# Substitutions in a nanobody against a Hymenobacter LysR family transcriptional regulator

The target was a LysR family transcriptional regulator from Hymenobacter, possibly a single domain of it: MHISHLLRTDVSFRINGGLWVETTDAQRLIGVLRLDLLTHIQSLGSITKAAKQMGMSYKKAWELVSSLNALAARPLVMTTAGGRRGGGAEVTAEGQQLIQEFFTLQVRFEEFLRAEAARVL

The starting nanobody, numbered sequentially along its chain, was: QVQLVESGGGLVRPGGSLRLSCAASGSIFILGQMGWYRQAPGKQRELVARILVNGLALYADSVKGRFTISRDNAKNAVYLQMNSLKPEDTAVYYCNARLSSGGYSDYWGQGTQVTVSS

Computed backbone of the complex, before any changes:
């Protein structure tokens, strides 16, 4: 597909797209939102603080963490003993591996889209 | 509305160093992924480095070992330390940032020129 002649020359265009991993019955494991949530939790040590810094409710953040853990063979996020009043949370070694692998995949996907845009736009 | 402002570009001899800075304004939240891209005359804009909120980074092969990306989450700032600069590093360098709200919307700075020349 080659569409540059159909477009205004004084406007910049790019190809955009979403990327996520899901089960074959469309239960989402991880996309950009869950990736960002995991990295905030790892940086801040707290689901409550991560939710606040991302502008989402604690309830939503907890639901996202729970859905990640429900699909994982081992927990990706663990809360520390001592309660749930915004107590500590830890991204496990498995969670850190998922962060790294998905981030690598995402960057490769976006570079693919950028290369295709140069050919098509 | 998030605004990104780059600084730190300039003229430097081969083998020299520069440090680029980018500060975001207009967001009360920590931004998501941040990065640096560059565009040389007559070439496509290319990734230099990208960094997650937790500090995990990826680099283009051409800059690995020479460039270091870092970020300050409290300031929504991202930095690029560029060492052992080569003439092929000459480009306009652009800061990029994304919101943490789950979108693929991103913001770009105006760019800062880096020139590596004897």
């Amino acid at each position: 597909m080659h569409i540059s002649h159909l477009l205004r020359t004084d406007v910049s265009f790019r190809i955009n797209g979403g990327l996520w991993v899901e089960t074959t019955d469309a239960q989402r494991l991880i996309g950009v939102l869950r990736l960002d949530l995991l990295t905030h939790i790892q940086s801040l040590g707290s689901i409550t603080k991560a939710a606040k810094q991302m502008g989402m409710s604690y309830k939503k953040a907890w639901e996202l963490v729970s859905s990640l853990n429900a699909l994982a063979a081992r927990p990706l996020v663990m809360t520390t003993a001592g309660g749930r009043r915004g107590g500590g949370a830890e991204v496990t070694a498995e969670g850190q591996q998922l962060i790294q692998e998905f981030f690598t995949l995402q960057v490769r996907f976006e570079e693919f889209l950028r290369a295709e845009a140069a050919r098509v736009l | 509305q998030v605004q990104l402002v780059e600084s730190g570009g300039g003229l430097v001899r081969p083998g020299g160093s520069l440090r680029l800075s980018c500060a975001a304004s207009g967001s009360i939240f920590i931004l998501g992924q941040m990065g640096w891209y560059r565009q040389a005359p007559g070439k496509q804009r290319e990734l230099v480095a990208r960094i997650l909120v937790n500090g995990l980074a990826l680099y283009a092969d051409s800059v690995k070992g020479r460039f270091t990306i870092s970020r300050d989450n409290a300031k929504n700032a991202v930095y690029l330390q560029m060492n052992s600069l080569k003439p092929e590093d000459t480009a306009v360098y652009y800061c990029n940032a994304r919101l943490s709200s789950g979108g693929y919307s991103d913001y770009w700075g105006q760019g800062t020129q880096v020139t590596v020349s004897s």

All structures and binding effects described here were computed, not measured.

## Step 1: I30N

With I30N in CDR1, the binder was predicted to bind about as strongly as the starting design. Isoleucine had rested against target H40 and Q53, with a backbone-to-backbone hydrogen bond to Q53. Asparagine gave these up and leaned on target M54, while binder F29 lost its own contact with Q53. The loop seemed able to rearrange at little cost, and the starting design remained the current lead.

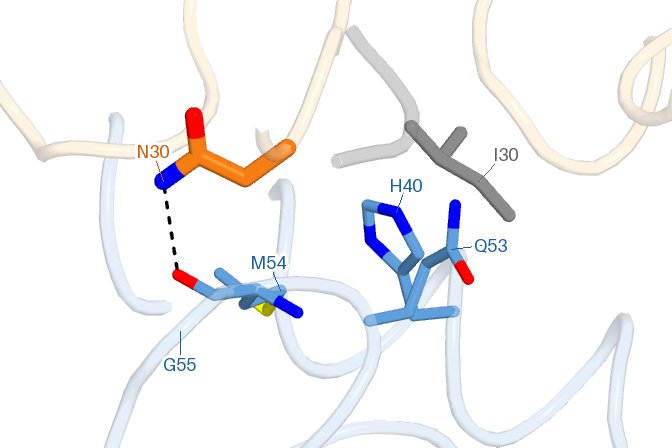
I30N near target H40, Q53, M54 and G55, with the old side chain in gray, the new one in orange and target residues in blue. In every panel, a dashed line is a polar contact in that particular model; a bond that most other predictions lack is treated as absent in the text.

## Step 2: I30S

The computed verdict on I30S was essentially unchanged binding. The small serine only grazed target H40 and Q53, which suggested, as asparagine had, that hydrophobic bulk was dispensable here. I30 was kept.

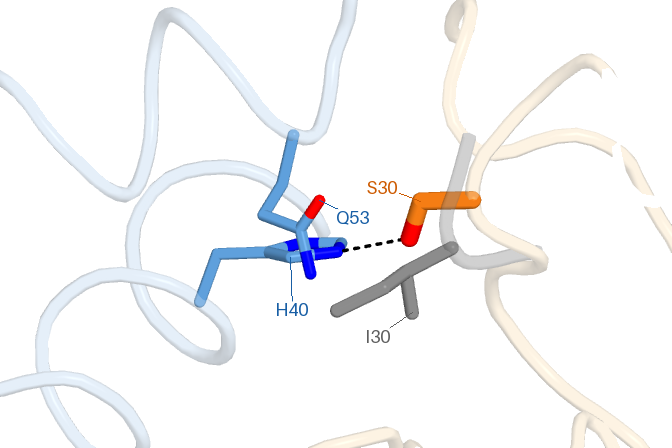
I30S beside target H40 and Q53.

## Step 3: S101G

Owing to S101G in CDR3, the modelled complex strengthened. Serine had merely brushed target L33, whereas glycine made a backbone hydrogen bond to target D36. Binder S100 also gained a hydrogen bond to target H40, although framework Q44 lost contact with target A118. Glycine's conformational freedom may have let the loop settle against this helix. This design became the current lead.

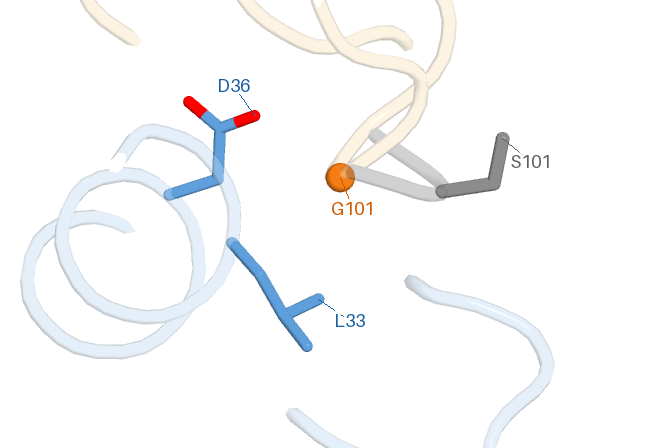
S101G with target L33 and D36.

## Step 4: L52I and Y104F

Carrying L52I and Y104F, the binder was predicted to bind more weakly than the current lead. In CDR2, L52 had lain against target L35, T39 and F103, and isoleucine no longer reached L35. In CDR3, Y104 had contacted target G17, G18 and E110, with hydrogen bonds from its backbone to R14 and from its side chain to the backbone of L19. Phenylalanine, lacking the hydroxyl, held no lasting contact. Either change could have been responsible, and both were discarded.

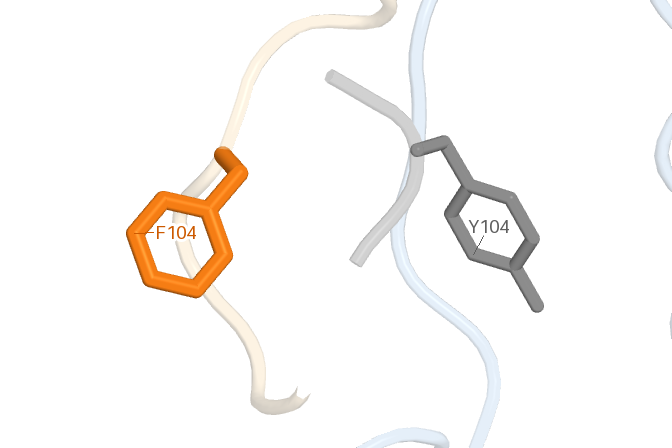
Y104F, with the old binder overlaid on the new pose and no target residue near enough to draw.

## Step 5: Q33R and Y104A

The verdict on Q33R with Y104A was a large drop in predicted binding. In CDR1, Q33 had hydrogen-bonded to target Q106, whereas arginine formed a salt bridge with target E110. Alanine retained none of the tyrosine's contacts, and the salt bridges from binder R98 to target E110 and binder D106 to target R14 both disappeared. The new arginine may have displaced R98, but the two substitutions could not be judged separately. Neither was kept.

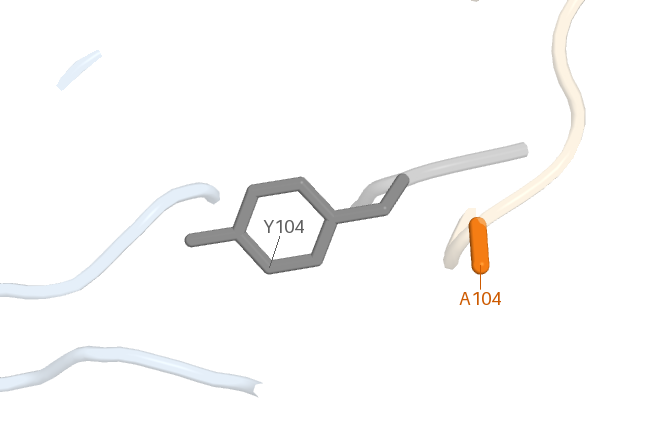
Y104A, with the old binder superposed on the new pose and no target residue within drawing range.

## Step 6: R98E and G101I

With R98E and G101I together in CDR3, the modelled complex weakened. Reversing the charge at position 98 removed the salt bridge to target E110 and put a carboxylate near target D36, probably a repulsive arrangement. Isoleucine found contacts with target M54, G55 and M56, but gave up glycine's hydrogen bond to D36. Either could have contributed, and the current lead stood.

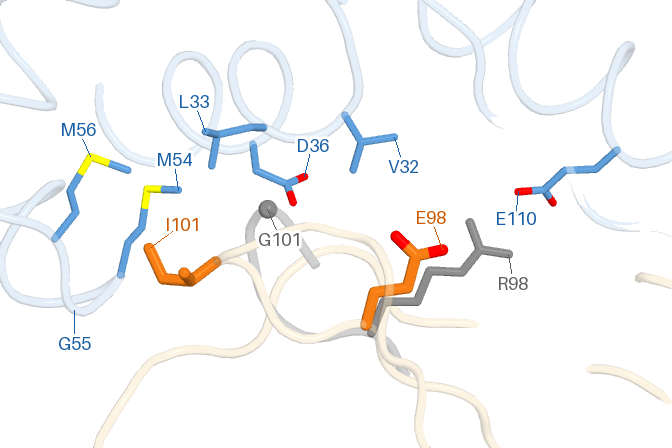
G101I and R98E among target L33, D36, M54, G55, M56 and E110.

## Step 7: F29L

The F29L binder was expected to bind about as well as the current lead. This CDR1 phenylalanine had covered target Q53, M54 and G55, and leucine kept Q53 and G55, so an aromatic ring appeared unnecessary. Binder R50 also lost a salt bridge to target E110 without evident penalty. F29 was retained.

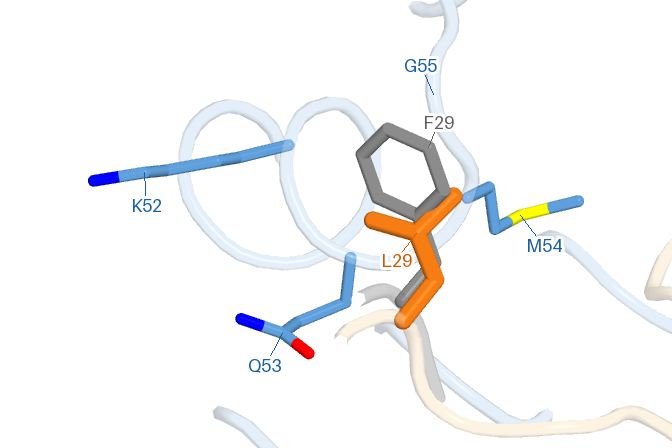
F29L against target K52, Q53, M54 and G55.

## Step 8: R50N

For R50N in CDR2, the prediction was reduced binding. Arginine had lain against target F103 and paired with E110, despite the like-charged R114 nearby. Asparagine still touched F103 but could form no salt bridge, and binder V53 slipped off target T39. Since the same bridge had vanished harmlessly with F29L, arginine's length may have mattered as well as its charge. R50 stayed.

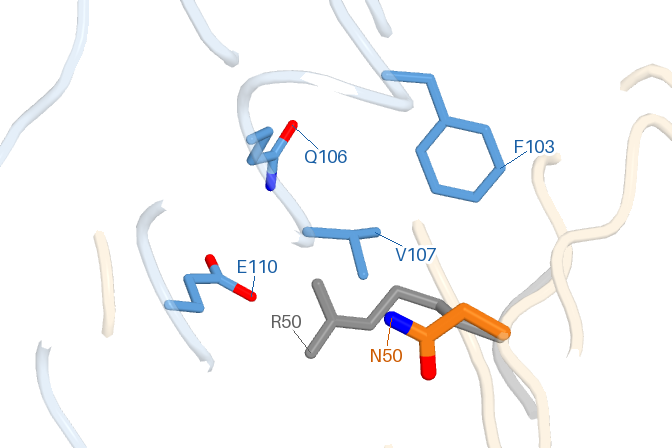
R50N with target F103, Q106, V107 and E110.

## Step 9: L58I

After L58I in CDR2, the modelled complex held about as firmly as before. Isoleucine preserved leucine's contacts with target F103 and V107 and added T104, while the bridge from binder R50 to target E110 again lapsed. Either aliphatic shape seemed to suit this nonpolar patch, and the current lead was unchanged.

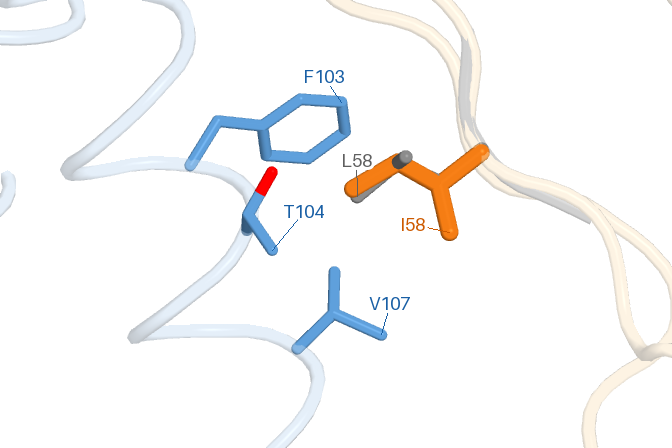
L58I over target F103, T104 and V107.

## Step 10: L58D

With L58D, the binder was predicted to bind far more weakly than the current lead. Aspartate still touched target F103 and V107. The bridge from binder R50 to target E110 was lost, but that had also happened with isoleucine. The likelier cause was the cost of stripping water from a carboxylate and pressing it against a hydrophobic surface. L58 was kept.

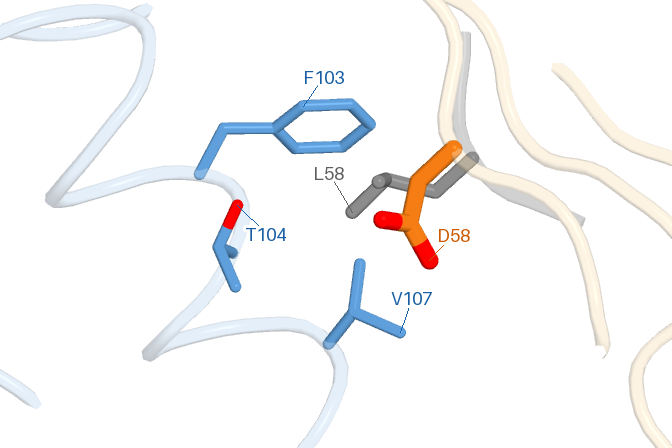
L58D beside target F103, T104 and V107.

## Step 11: Y104N

The computed verdict on Y104N was little change in binding. Asparagine replaced the tyrosine's whole network with contact to target N16. That network thus appeared less valuable than it looked, which cautioned against blaming position 104 alone for the earlier paired losses. The current lead kept Y104.

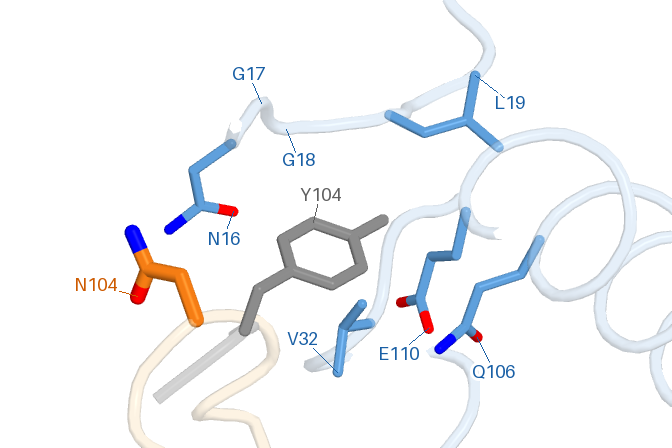
Y104N near target N16, G17, G18, L19 and E110.

## Step 12: Y104D

Owing to Y104D, the predicted complex loosened. Aspartate also abandoned the tyrosine's contacts, though it hydrogen-bonded to target N16. Because the similarly sized asparagine had been tolerated, the negative charge was the probable liability, perhaps through proximity to target E110. The substitution was dropped.

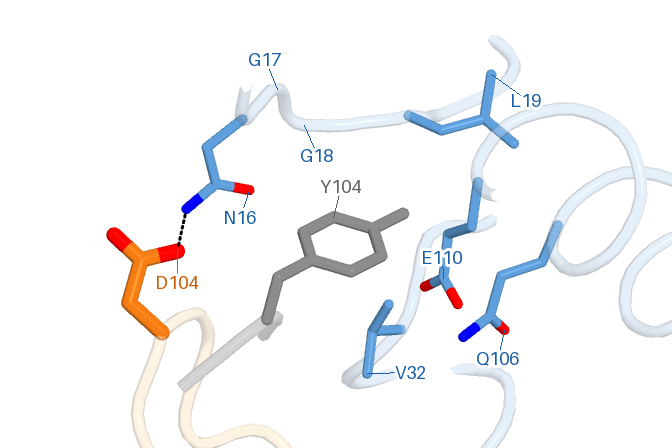
Y104D near target N16, G17, G18, L19 and E110.

## Step 13: F29L and S105Y

Combining F29L and S105Y gave predicted binding comparable to the current lead's. Leucine again kept target Q53 and G55 but not M54, and binder I30 lost its backbone hydrogen bond to Q53. In CDR3, S105 had only skimmed target R14, and tyrosine found no stable partner, so its bulk apparently added nothing. Neither was carried forward.

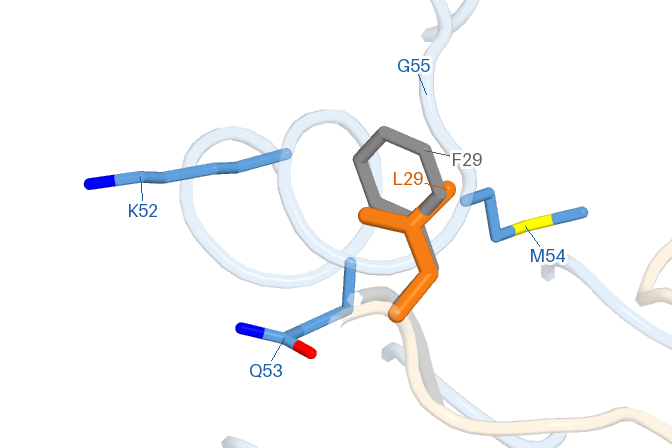
F29L alongside target K52, Q53, M54 and G55.

## Step 14: L52Q and N54V

The verdict on L52Q with N54V, both in CDR2, was sharply reduced predicted binding. Glutamine kept target F103 but lost L35 and T39. Valine still touched target T39 and Q42 but could not make asparagine's hydrogen bond to Q42. Binder I30 and R50 also lost their bonds to target Q53 and E110, respectively. The pair put a polar group in a largely nonpolar site and removed one that had a partner, so both plausibly hurt. The current lead stood.

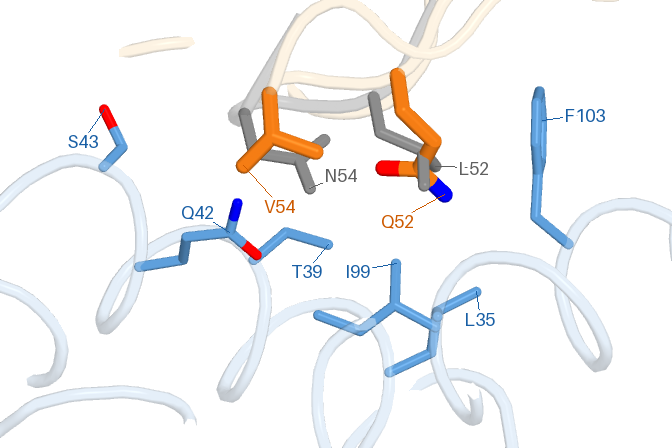
N54V and L52Q among target L35, T39, Q42, S43 and F103.

## Step 15: V53H and L56H

With V53H and L56H in CDR2, the modelled complex became weaker. H53 kept contact with target H40 and hydrogen-bonded to S43 and Q53, but lost T39. H56 hydrogen-bonded to target Q100 but left F103. CDR1 also shed contacts with target H40, Q53 and G55. The new hydrogen bonds apparently did not repay the lost packing, and the pair was set aside.

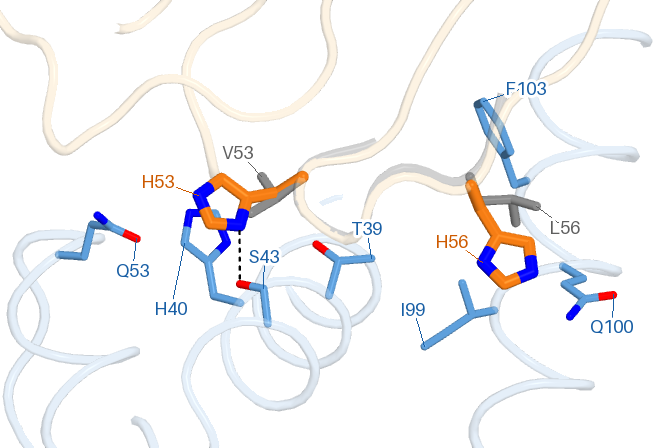
V53H and L56H with target T39, H40, S43, Q53, Q100 and F103.

## Step 16: I30S and S100V

The binder bearing I30S and S100V was predicted to bind less well than the current lead. S30 exchanged isoleucine's contacts for a hydrogen bond to the backbone of target Q53. In CDR3, valine kept serine's contact with target M54 but not its hydrogen bond to H40, and binder G101 lost its bond to target D36. I30S had been harmless in the starting design, so suspicion fell on S100V, although it was never tested alone. Both were discarded.

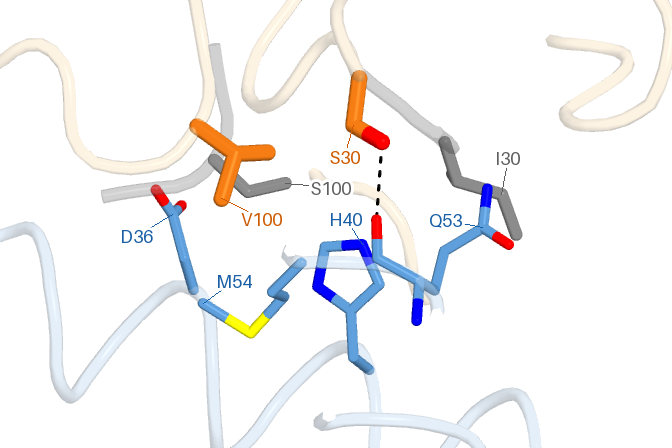
I30S and S100V near target D36, H40, Q53 and M54.

## Step 17: L99R and D106E

The computed verdict on L99R with D106E, both in CDR3, was improved binding. L99 had scarcely reached target D36, whereas arginine hydrogen-bonded to the backbone of target M54. The longer glutamate preserved aspartate's salt bridge to target R14. Binder I30, Y37 and Q44 gained hydrogen bonds to target H40, E110 and the R114 backbone, respectively, while binder S100 and G101 lost theirs to H40 and D36. The gain may have reflected this broad reseating and could not be assigned to either substitution. The pair entered the current lead.

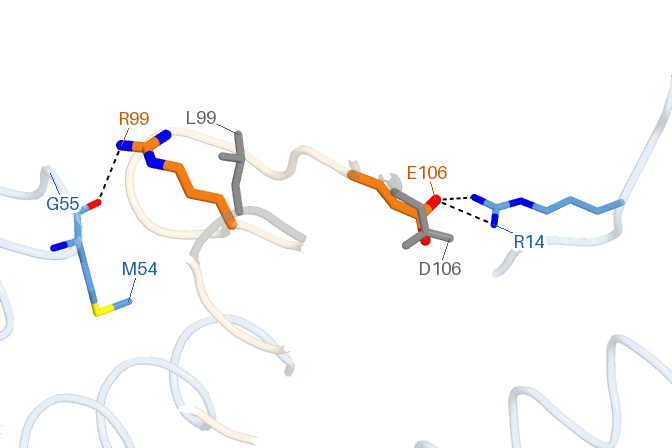
L99R and D106E with target R14, M54 and G55.

## Step 18: V53Y

Following V53Y, the modelled complex stayed about as stable as before. Tyrosine kept valine's contacts with target T39 and H40 and extended to S43 and L44. However, binder F29 lost target Q53 and M54, and binder I30 lost its hydrogen bond to H40, so gains in CDR2 may have been offset in CDR1. V53 was retained.

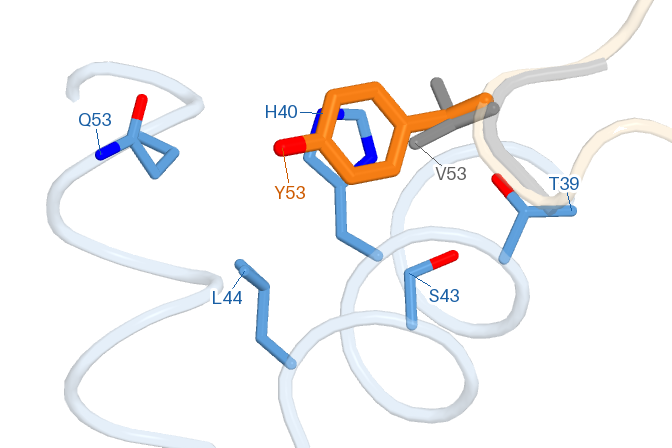
V53Y against target T39, H40, S43, L44 and Q53.

## What the predictions favored

The best design carried L99R, S101G and D106E and was predicted to bind far better than the start, with a confidently modelled interface: QVQLVESGGGLVRPGGSLRLSCAASGSIFILGQMGWYRQAPGKQRELVARILVNGLALYADSVKGRFTISRDNAKNAVYLQMNSLKPEDTAVYYCNARRSGGGYSEYWGQGTQVTVSS

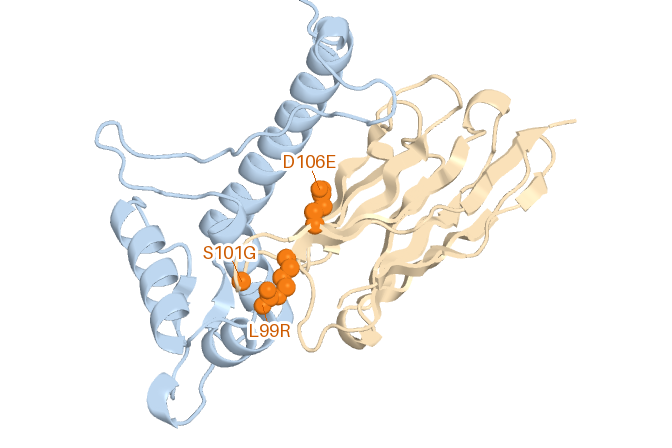
The final complex, with the target in pale blue, the binder in pale orange and side chains differing from the start as orange spheres.

The predictions favored hydrophobic CDR2 side chains around target F103. The clearest case was binder position 58, which accepted leucine or isoleucine but not aspartate. Paired substitutions also pointed, less directly, to keeping binder L52 and L56 against that ring and binder N54 as a polar partner for target Q42.

Around this patch, the models favored complementary charges: binder R50 and R98 toward target E110, and an acid at binder position 106 toward target R14. In CDR3 they preferred glycine at 101, and the best design used R99 to reach the target M54 backbone and S100 to hydrogen-bond with target D36. Binder positions 29 and 30 were forgiving, and position 104 tolerated a neutral amide.

The changes to avoid were acids at binder positions 58 and 104, and probably 98, shortening R50 to asparagine, and trading CDR2's hydrophobic contacts for polar ones.